The target was a DUF2750 domain-containing protein from Succinivibrionaceae. The binding site combined a largely nonpolar helical face with neighbouring strands and loops that carry several acidic residues.

Target sequence: MYELTDKEHDAVLQLNDEYREAHFKQKAQSQQGLYILLGEEGPFMLSDLEEDENQEKSTVLPVWCHEKYAQDYAEMNNLSDVKPQFITAKAWNEYWVKALEEAKVLLGFMPFNDSFNVGDTRSLIINCNNN

Starting nanobody (VHH) sequence: QVQLQESGGGLVQAGGSLRLSCAASGSGFNFFSMGWYRQAPGKLRELVAAIIGRDNKLYADSVKGRFTISRDNAKNTVYLQMNSLKAEDTAVYYCNAVLPSPELMPRYWGQGTQVTVSS

Residues are numbered sequentially along each chain, not by an antibody scheme. All structures and effects on binding were computed, not measured, and may be mistaken.

In the starting design, binder Phe32 in CDR1 lay among target Met45, Trp96, Ala99, Leu100 and Ala103. CDR2 reached from target Ala103 to the acidic Glu41 and Asp81, while CDR3 ran along the helix bearing target Tyr95, Trp96 and Glu102. Each candidate carried one substitution and was compared with the working design, the best found up to that point.

## Candidate 1: Ile52 to Val

Changing binder Ile52 to Val in CDR2 was predicted to be tolerated, with affinity about the same. Valine is one carbon smaller but retains the branched shape, and it still touched target Met45 and Ala103. The working design kept isoleucine.

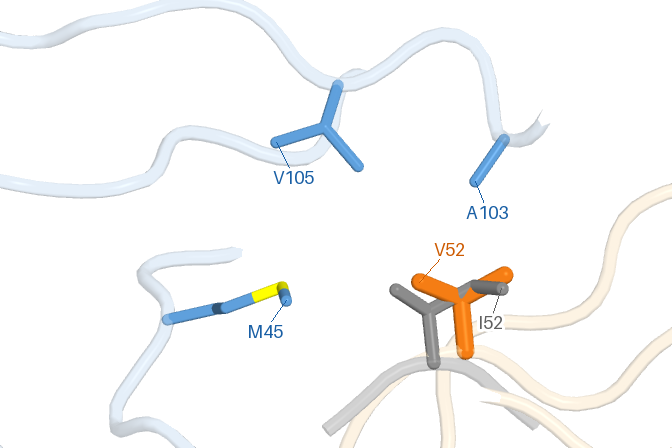
Ile52 to Val beside target Met45, Ala103 and Val105, with the old side chain gray, the new one orange and target residues blue. The close-ups each come from a single predicted structure, whose polar contacts are dashed; some don't hold up in repeat predictions, and the text doesn't count them.

## Candidate 2: Phe32 to Met

Predicted affinity was far lower when binder Phe32 was changed to Met. The ring had bridged target Met45 and the helical face, whereas methionine could not be placed reliably. A flexible chain may be a poor replacement for a rigid ring here, and it was not kept.

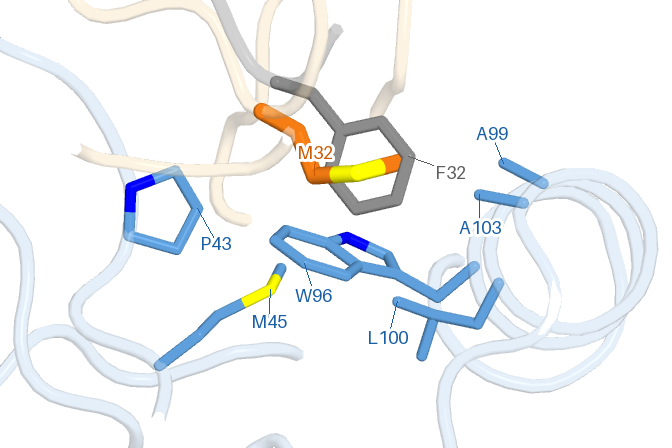
Phe32 to Met, with target Met45, Trp96, Ala99, Leu100 and Ala103.

## Candidate 3: Phe32 to Ile

The substitution of binder Phe32 to Ile was predicted to be severely damaging. The position of the isoleucine was also uncertain, so its contacts could not be compared with those of the ring. Nonpolar character alone appeared insufficient, and phenylalanine stayed.

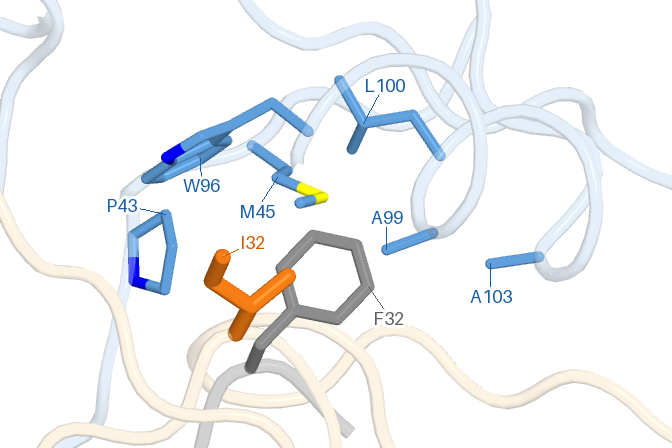
Phe32 to Ile, with target Met45, Trp96, Ala99, Leu100 and Ala103.

## Candidate 4: Pro100 to Leu

In CDR3, changing binder Pro100 to Leu lowered predicted affinity. Like proline, leucine rested against target Leu38, Pro43 and Trp96. Binder Asn30 gained a hydrogen bond to the backbone of target Gly39, but the backbone of binder Ser101 lost its bond to target Trp96, and binder Arg107 came near the similarly charged target Lys98. These costs may have outweighed the gain, and proline was retained.

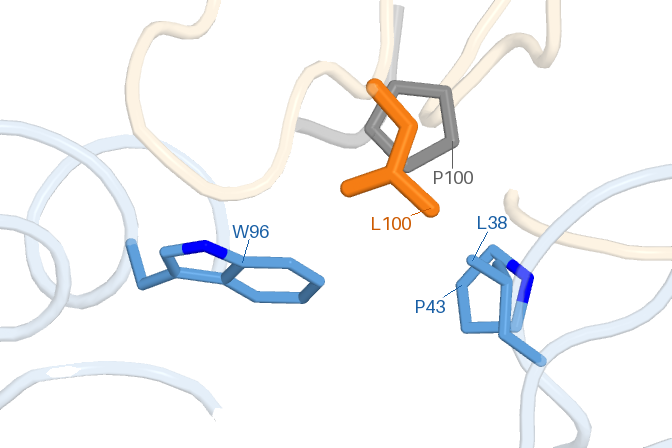
Pro100 to Leu beside target Leu38, Pro43 and Trp96.

## Candidate 5: Pro100 to Asn

Binder Pro100 to Asn was predicted to be damaging and was not adopted. Asparagine still met target Leu38 but gave up Pro43 and Trp96, suggesting that a polar amide covered this nonpolar patch poorly. The hydrogen bond from binder Ser101 was again lost. Binder Asn30 left target Glu40 and bonded to the backbone of target Gly39 and Gly42.

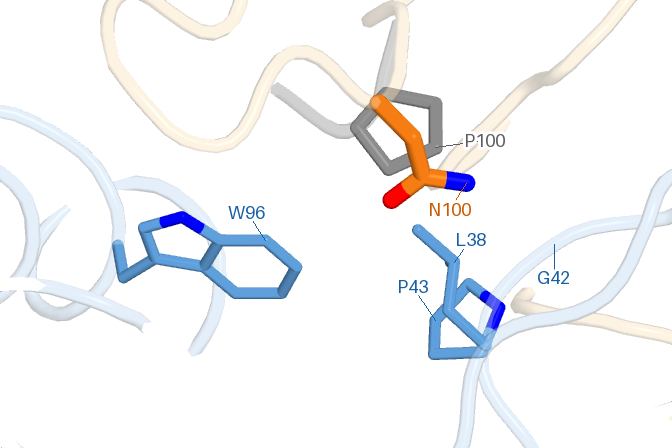
Pro100 to Asn beside target Leu38, Gly42, Pro43 and Trp96.

## Candidate 6: Pro100 to Ile

With binder Pro100 changed to Ile, predicted affinity was higher, and this candidate became the working design. Isoleucine preserved the contacts with target Leu38, Pro43 and Trp96, while binder Asn30 reached target Leu38 and bonded to the backbone of Gly39 and Gly42. The Ser101 hydrogen bond disappeared, as did the salt bridge from binder Arg54 to target Glu41 and the contact of binder Leu58 with target Lys104.

Because every replacement of the proline lost the Ser101 bond, that loss could not account for their different outcomes. Leucine had touched the same target residues, so isoleucine's branching close to the backbone may have suited the patch or the loop better.

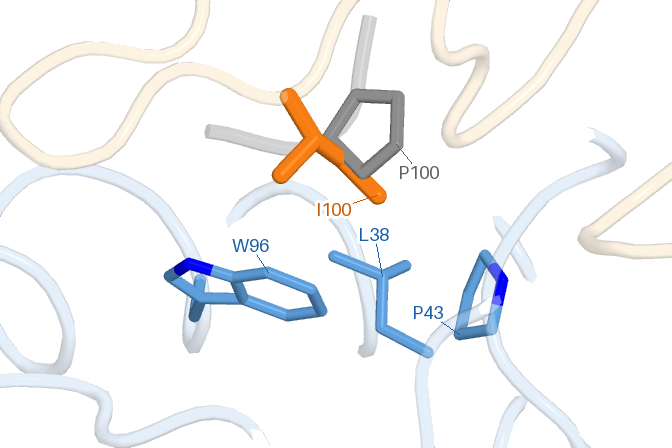
Pro100 to Ile beside target Leu38, Pro43 and Trp96.

## Candidate 7: Phe31 to Tyr

Changing binder Phe31 to Tyr in CDR1 left predicted affinity essentially unchanged. Either ring only grazed the target loop around Gly42 and Pro43, consistent with a peripheral position. Hydrogen bonds from binder Asn30 to that loop and from binder Asn56 to target Ser47 were lost without evident cost. The working design was left as it was.

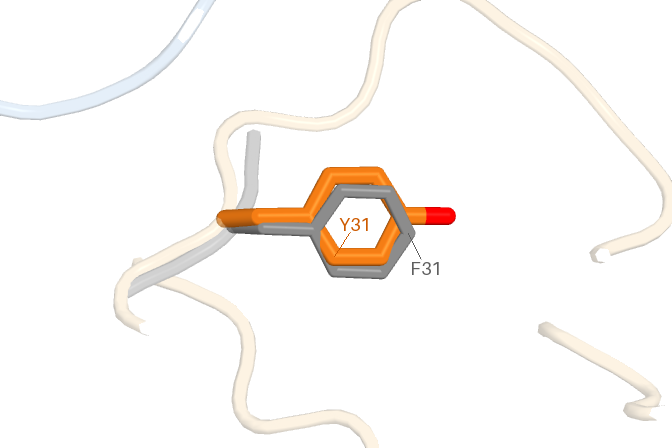
Phe31 to Tyr, with no target residue near enough to be drawn.

## Candidate 8: Leu58 to Asn

Binder Leu58 to Asn in CDR2 gave lower predicted affinity and was set aside. A nonpolar contact with target Ala103 was exchanged for a hydrogen bond to that residue's backbone. An amide must shed water to form such a bond, so the exchange probably returned less than it cost.

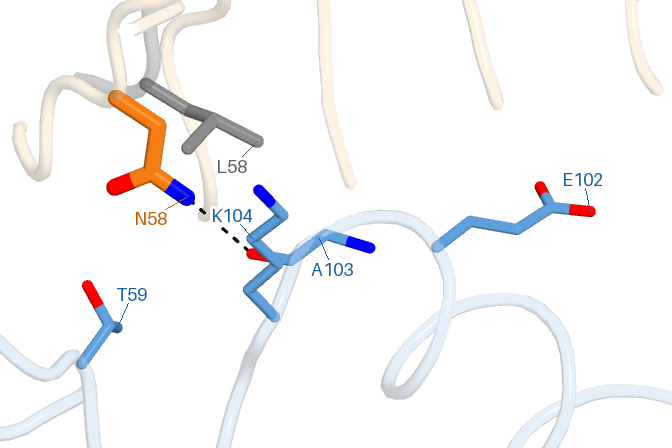
Leu58 to Asn near target Thr59, Glu102, Ala103 and Lys104.

## Candidate 9: Leu58 to Trp

The substitution of binder Leu58 to Trp was predicted to be strongly damaging. The indole lay against target Lys104 instead of Ala103. Binder Asn56 also lost its hydrogen bond to target Ser47, and binder Asn30 its contact with target Leu38. The ring may have been too bulky to fit without shifting the binder, and leucine was kept.

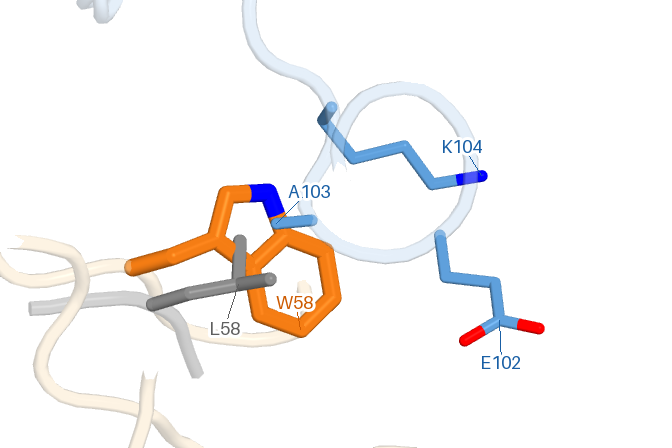
Leu58 to Trp near target Glu102, Ala103 and Lys104.

## Candidate 10: Ile52 to Leu

Predicted affinity was much lower after binder Ile52 was changed to Leu. Leucine reached target Ala103 but no longer Met45, and binder Asn30 lost its hydrogen bonds to the target backbone. Since valine had held Met45 and was tolerated, branching at the beta carbon seemed to matter more than size. Isoleucine remained.

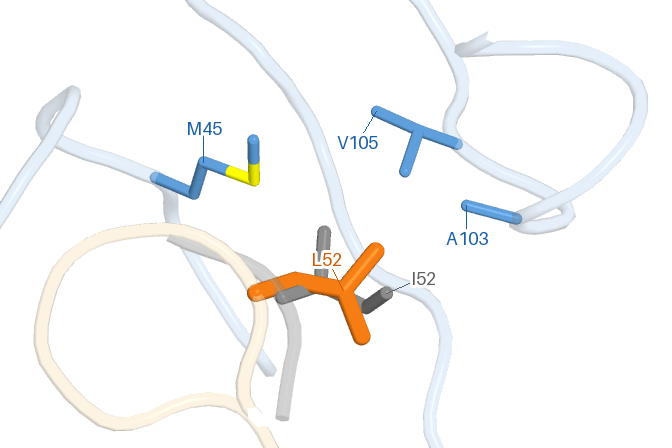
Ile52 to Leu beside target Met45, Ala103 and Val105.

## Candidate 11: Leu104 to Lys

Changing binder Leu104 to Lys in CDR3 was predicted to be advantageous, and it joined Ile100 in the working design. Both side chains lay against target Tyr95. Lysine can rest its methylene chain on an aromatic ring while leaving its charge in water, which may suit this acidic target. The only other change brought binder Asp61 near the like-charged target Glu56, so the contacts did not clearly explain the gain.

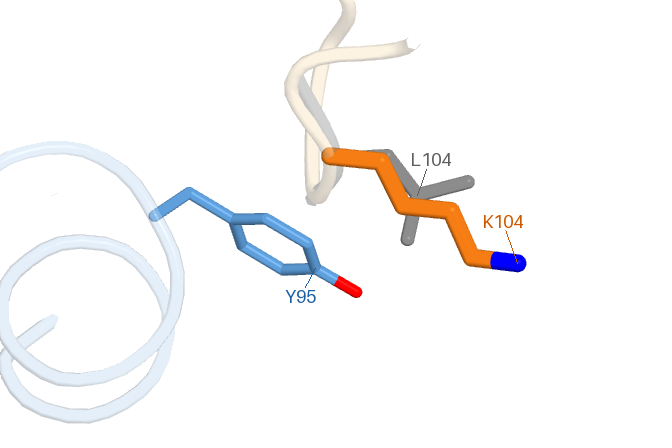
Leu104 to Lys beside target Tyr95.

## Candidate 12: Gly53 to Gln

Binder Gly53 to Gln in CDR2 sharply lowered predicted affinity and was discarded. Glycine had scarcely met the target, whereas glutamine pressed against target Gly42, Pro43 and Met45 and bonded to the Pro43 backbone. Despite further gains nearby, binder Phe32 lost target Trp96, binder Ile52 lost target Met45, and binder Arg54 switched its salt bridge from target Asp81 to Glu41. The added side chain probably displaced more valuable interactions than it made.

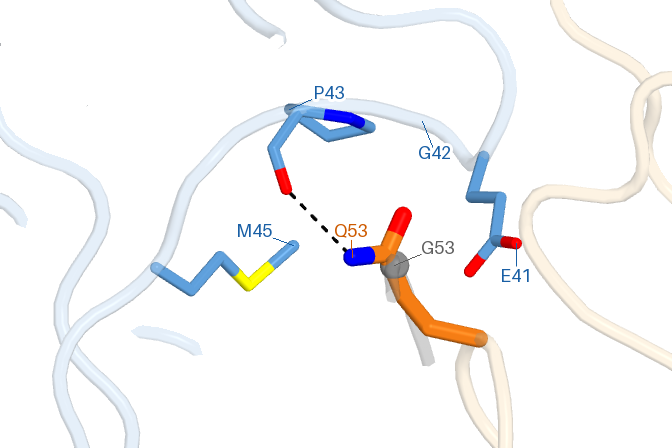
Gly53 to Gln, with target Glu41, Gly42, Pro43 and Met45.

## Candidate 13: Arg107 to Thr

In CDR3, binder Arg107 to Thr was predicted to be highly damaging. Arginine had formed a salt bridge with target Glu102, although it also lay near target Lys98. The short, neutral threonine made no lasting contact, and new interactions of binder Arg54 and Arg71 with the target loop from Glu41 to Phe44 apparently did not compensate. Arginine was retained.

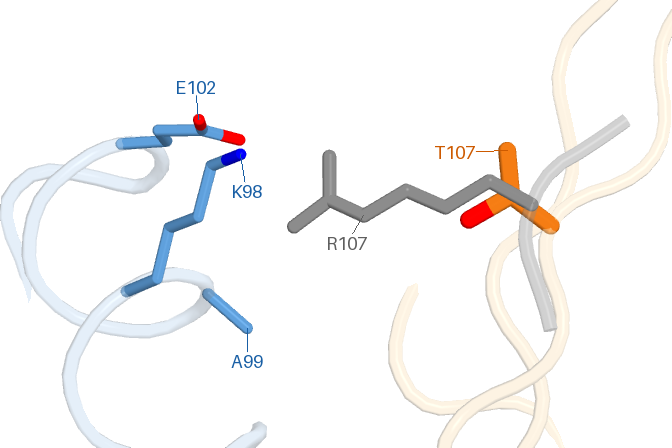
Arg107 to Thr near target Lys98, Ala99 and Glu102.

## Candidate 14: Met105 to Trp

When binder Met105 in CDR3 was changed to Trp, predicted affinity was far lower. Both residues touched target Tyr95, Trp96 and Ala99, and the contacts offered no clear reason for the drop. The rigid indole may have conformed to the helix less well than methionine, which was kept.

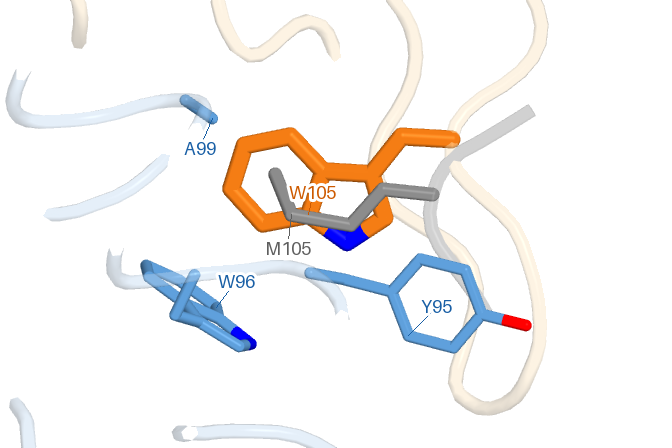
Met105 to Trp beside target Tyr95, Trp96 and Ala99.

## Candidate 15: Arg107 to His

Binder Arg107 to His gave much lower predicted affinity and was not carried forward. Histidine, shorter and mostly uncharged, lost the salt bridge to target Glu102 and found no stable partner. Binder Phe32 also lost contact with target Met45. Together with the threonine result, this suggested that the bridge outweighed any repulsion from target Lys98.

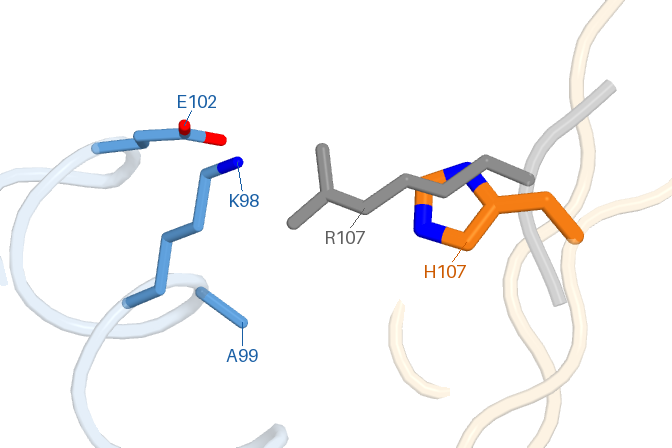
Arg107 to His near target Lys98, Ala99 and Glu102.

## Candidate 16: Phe32 to Leu

Changing binder Phe32 to Leu was predicted to be severely damaging. Leucine touched target Ala99 and Leu100 but fell short of Met45, Trp96 and Ala103. As with methionine and isoleucine, a smaller nonpolar group seemed unable to replace the broad ring, which stayed in the working design.

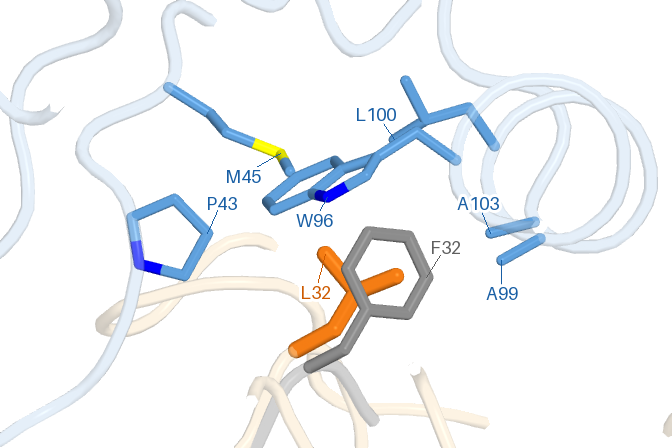
Phe32 to Leu, with target Met45, Trp96, Ala99, Leu100 and Ala103.

## Candidate 17: Asn56 to Met

Predicted affinity was far lower with binder Asn56 changed to Met in CDR2. Methionine kept target Thr59 and reached Val105, but the hydrogen bond to target Ser47 vanished and binder Phe32 separated from target Met45 and Ala103. Candidate 7 had lost the same bond harmlessly, so the disturbance of Phe32 may have mattered more. Asparagine was kept.

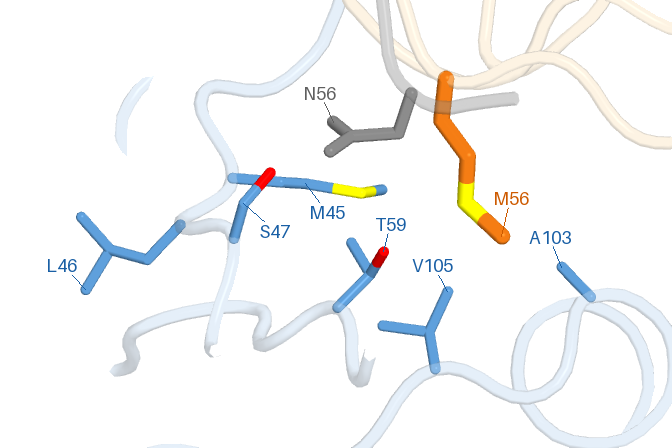
Asn56 to Met, with target Met45, Ser47, Thr59, Ala103 and Val105.

## Candidate 18: Leu58 to Glu

Binder Leu58 to Glu was predicted to be very damaging and was not adopted. Glutamate only brushed target Ala103, against which leucine had rested, and its charge may have been unfavorable near target Glu102. All three replacements at this position weakened the nonpolar contact with Ala103, a likely common cause of their outcomes.

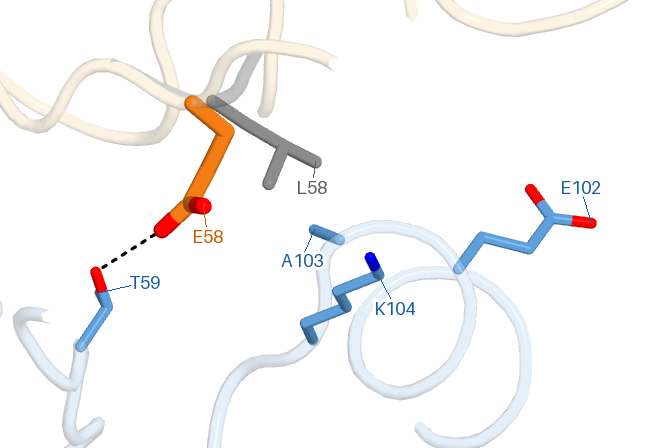
Leu58 to Glu near target Thr59, Glu102, Ala103 and Lys104.

## Final design

Candidate 11 was the best design overall, carrying Pro100 to Ile and Leu104 to Lys. Its predicted affinity was far higher than that of the starting nanobody, and its interface was modelled with confidence.

Final sequence: QVQLQESGGGLVQAGGSLRLSCAASGSGFNFFSMGWYRQAPGKLRELVAAIIGRDNKLYADSVKGRFTISRDNAKNTVYLQMNSLKAEDTAVYYCNAVLISPEKMPRYWGQGTQVTVSS

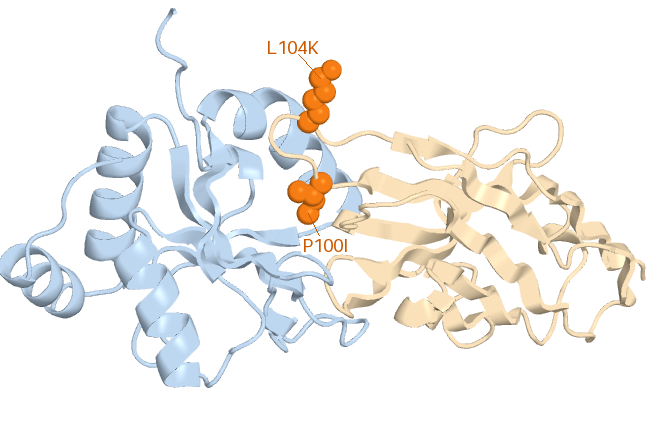
The final complex, with the target pale blue, the binder pale orange and the side chains from Pro100 to Ile and Leu104 to Lys as orange spheres.

## What the target favors

The predictions favored a closely fitted nonpolar core. It rested on the aromatic binder Phe32 between target Met45 and the helix, a beta-branched isoleucine or valine at binder position 52, and binder Leu58 against target Ala103. In CDR3, they favored Ile100 on target Leu38, Pro43 and Trp96, Lys104 on target Tyr95, and the flexible Met105 along the helix. Around this core, they favored the long, positive binder Arg107 paired with target Glu102, the compact, polar Asn56 beside target Ser47, and glycine at binder position 53.

The binder changes to avoid, by these predictions, were aliphatic residues at position 32, leucine at 52, leucine or asparagine at 100, polar or acidic residues at 58, and shorter, neutral residues at 107. Larger side chains at 53, 56, 58 and 105 were also predicted to be damaging, even where they brought new contacts.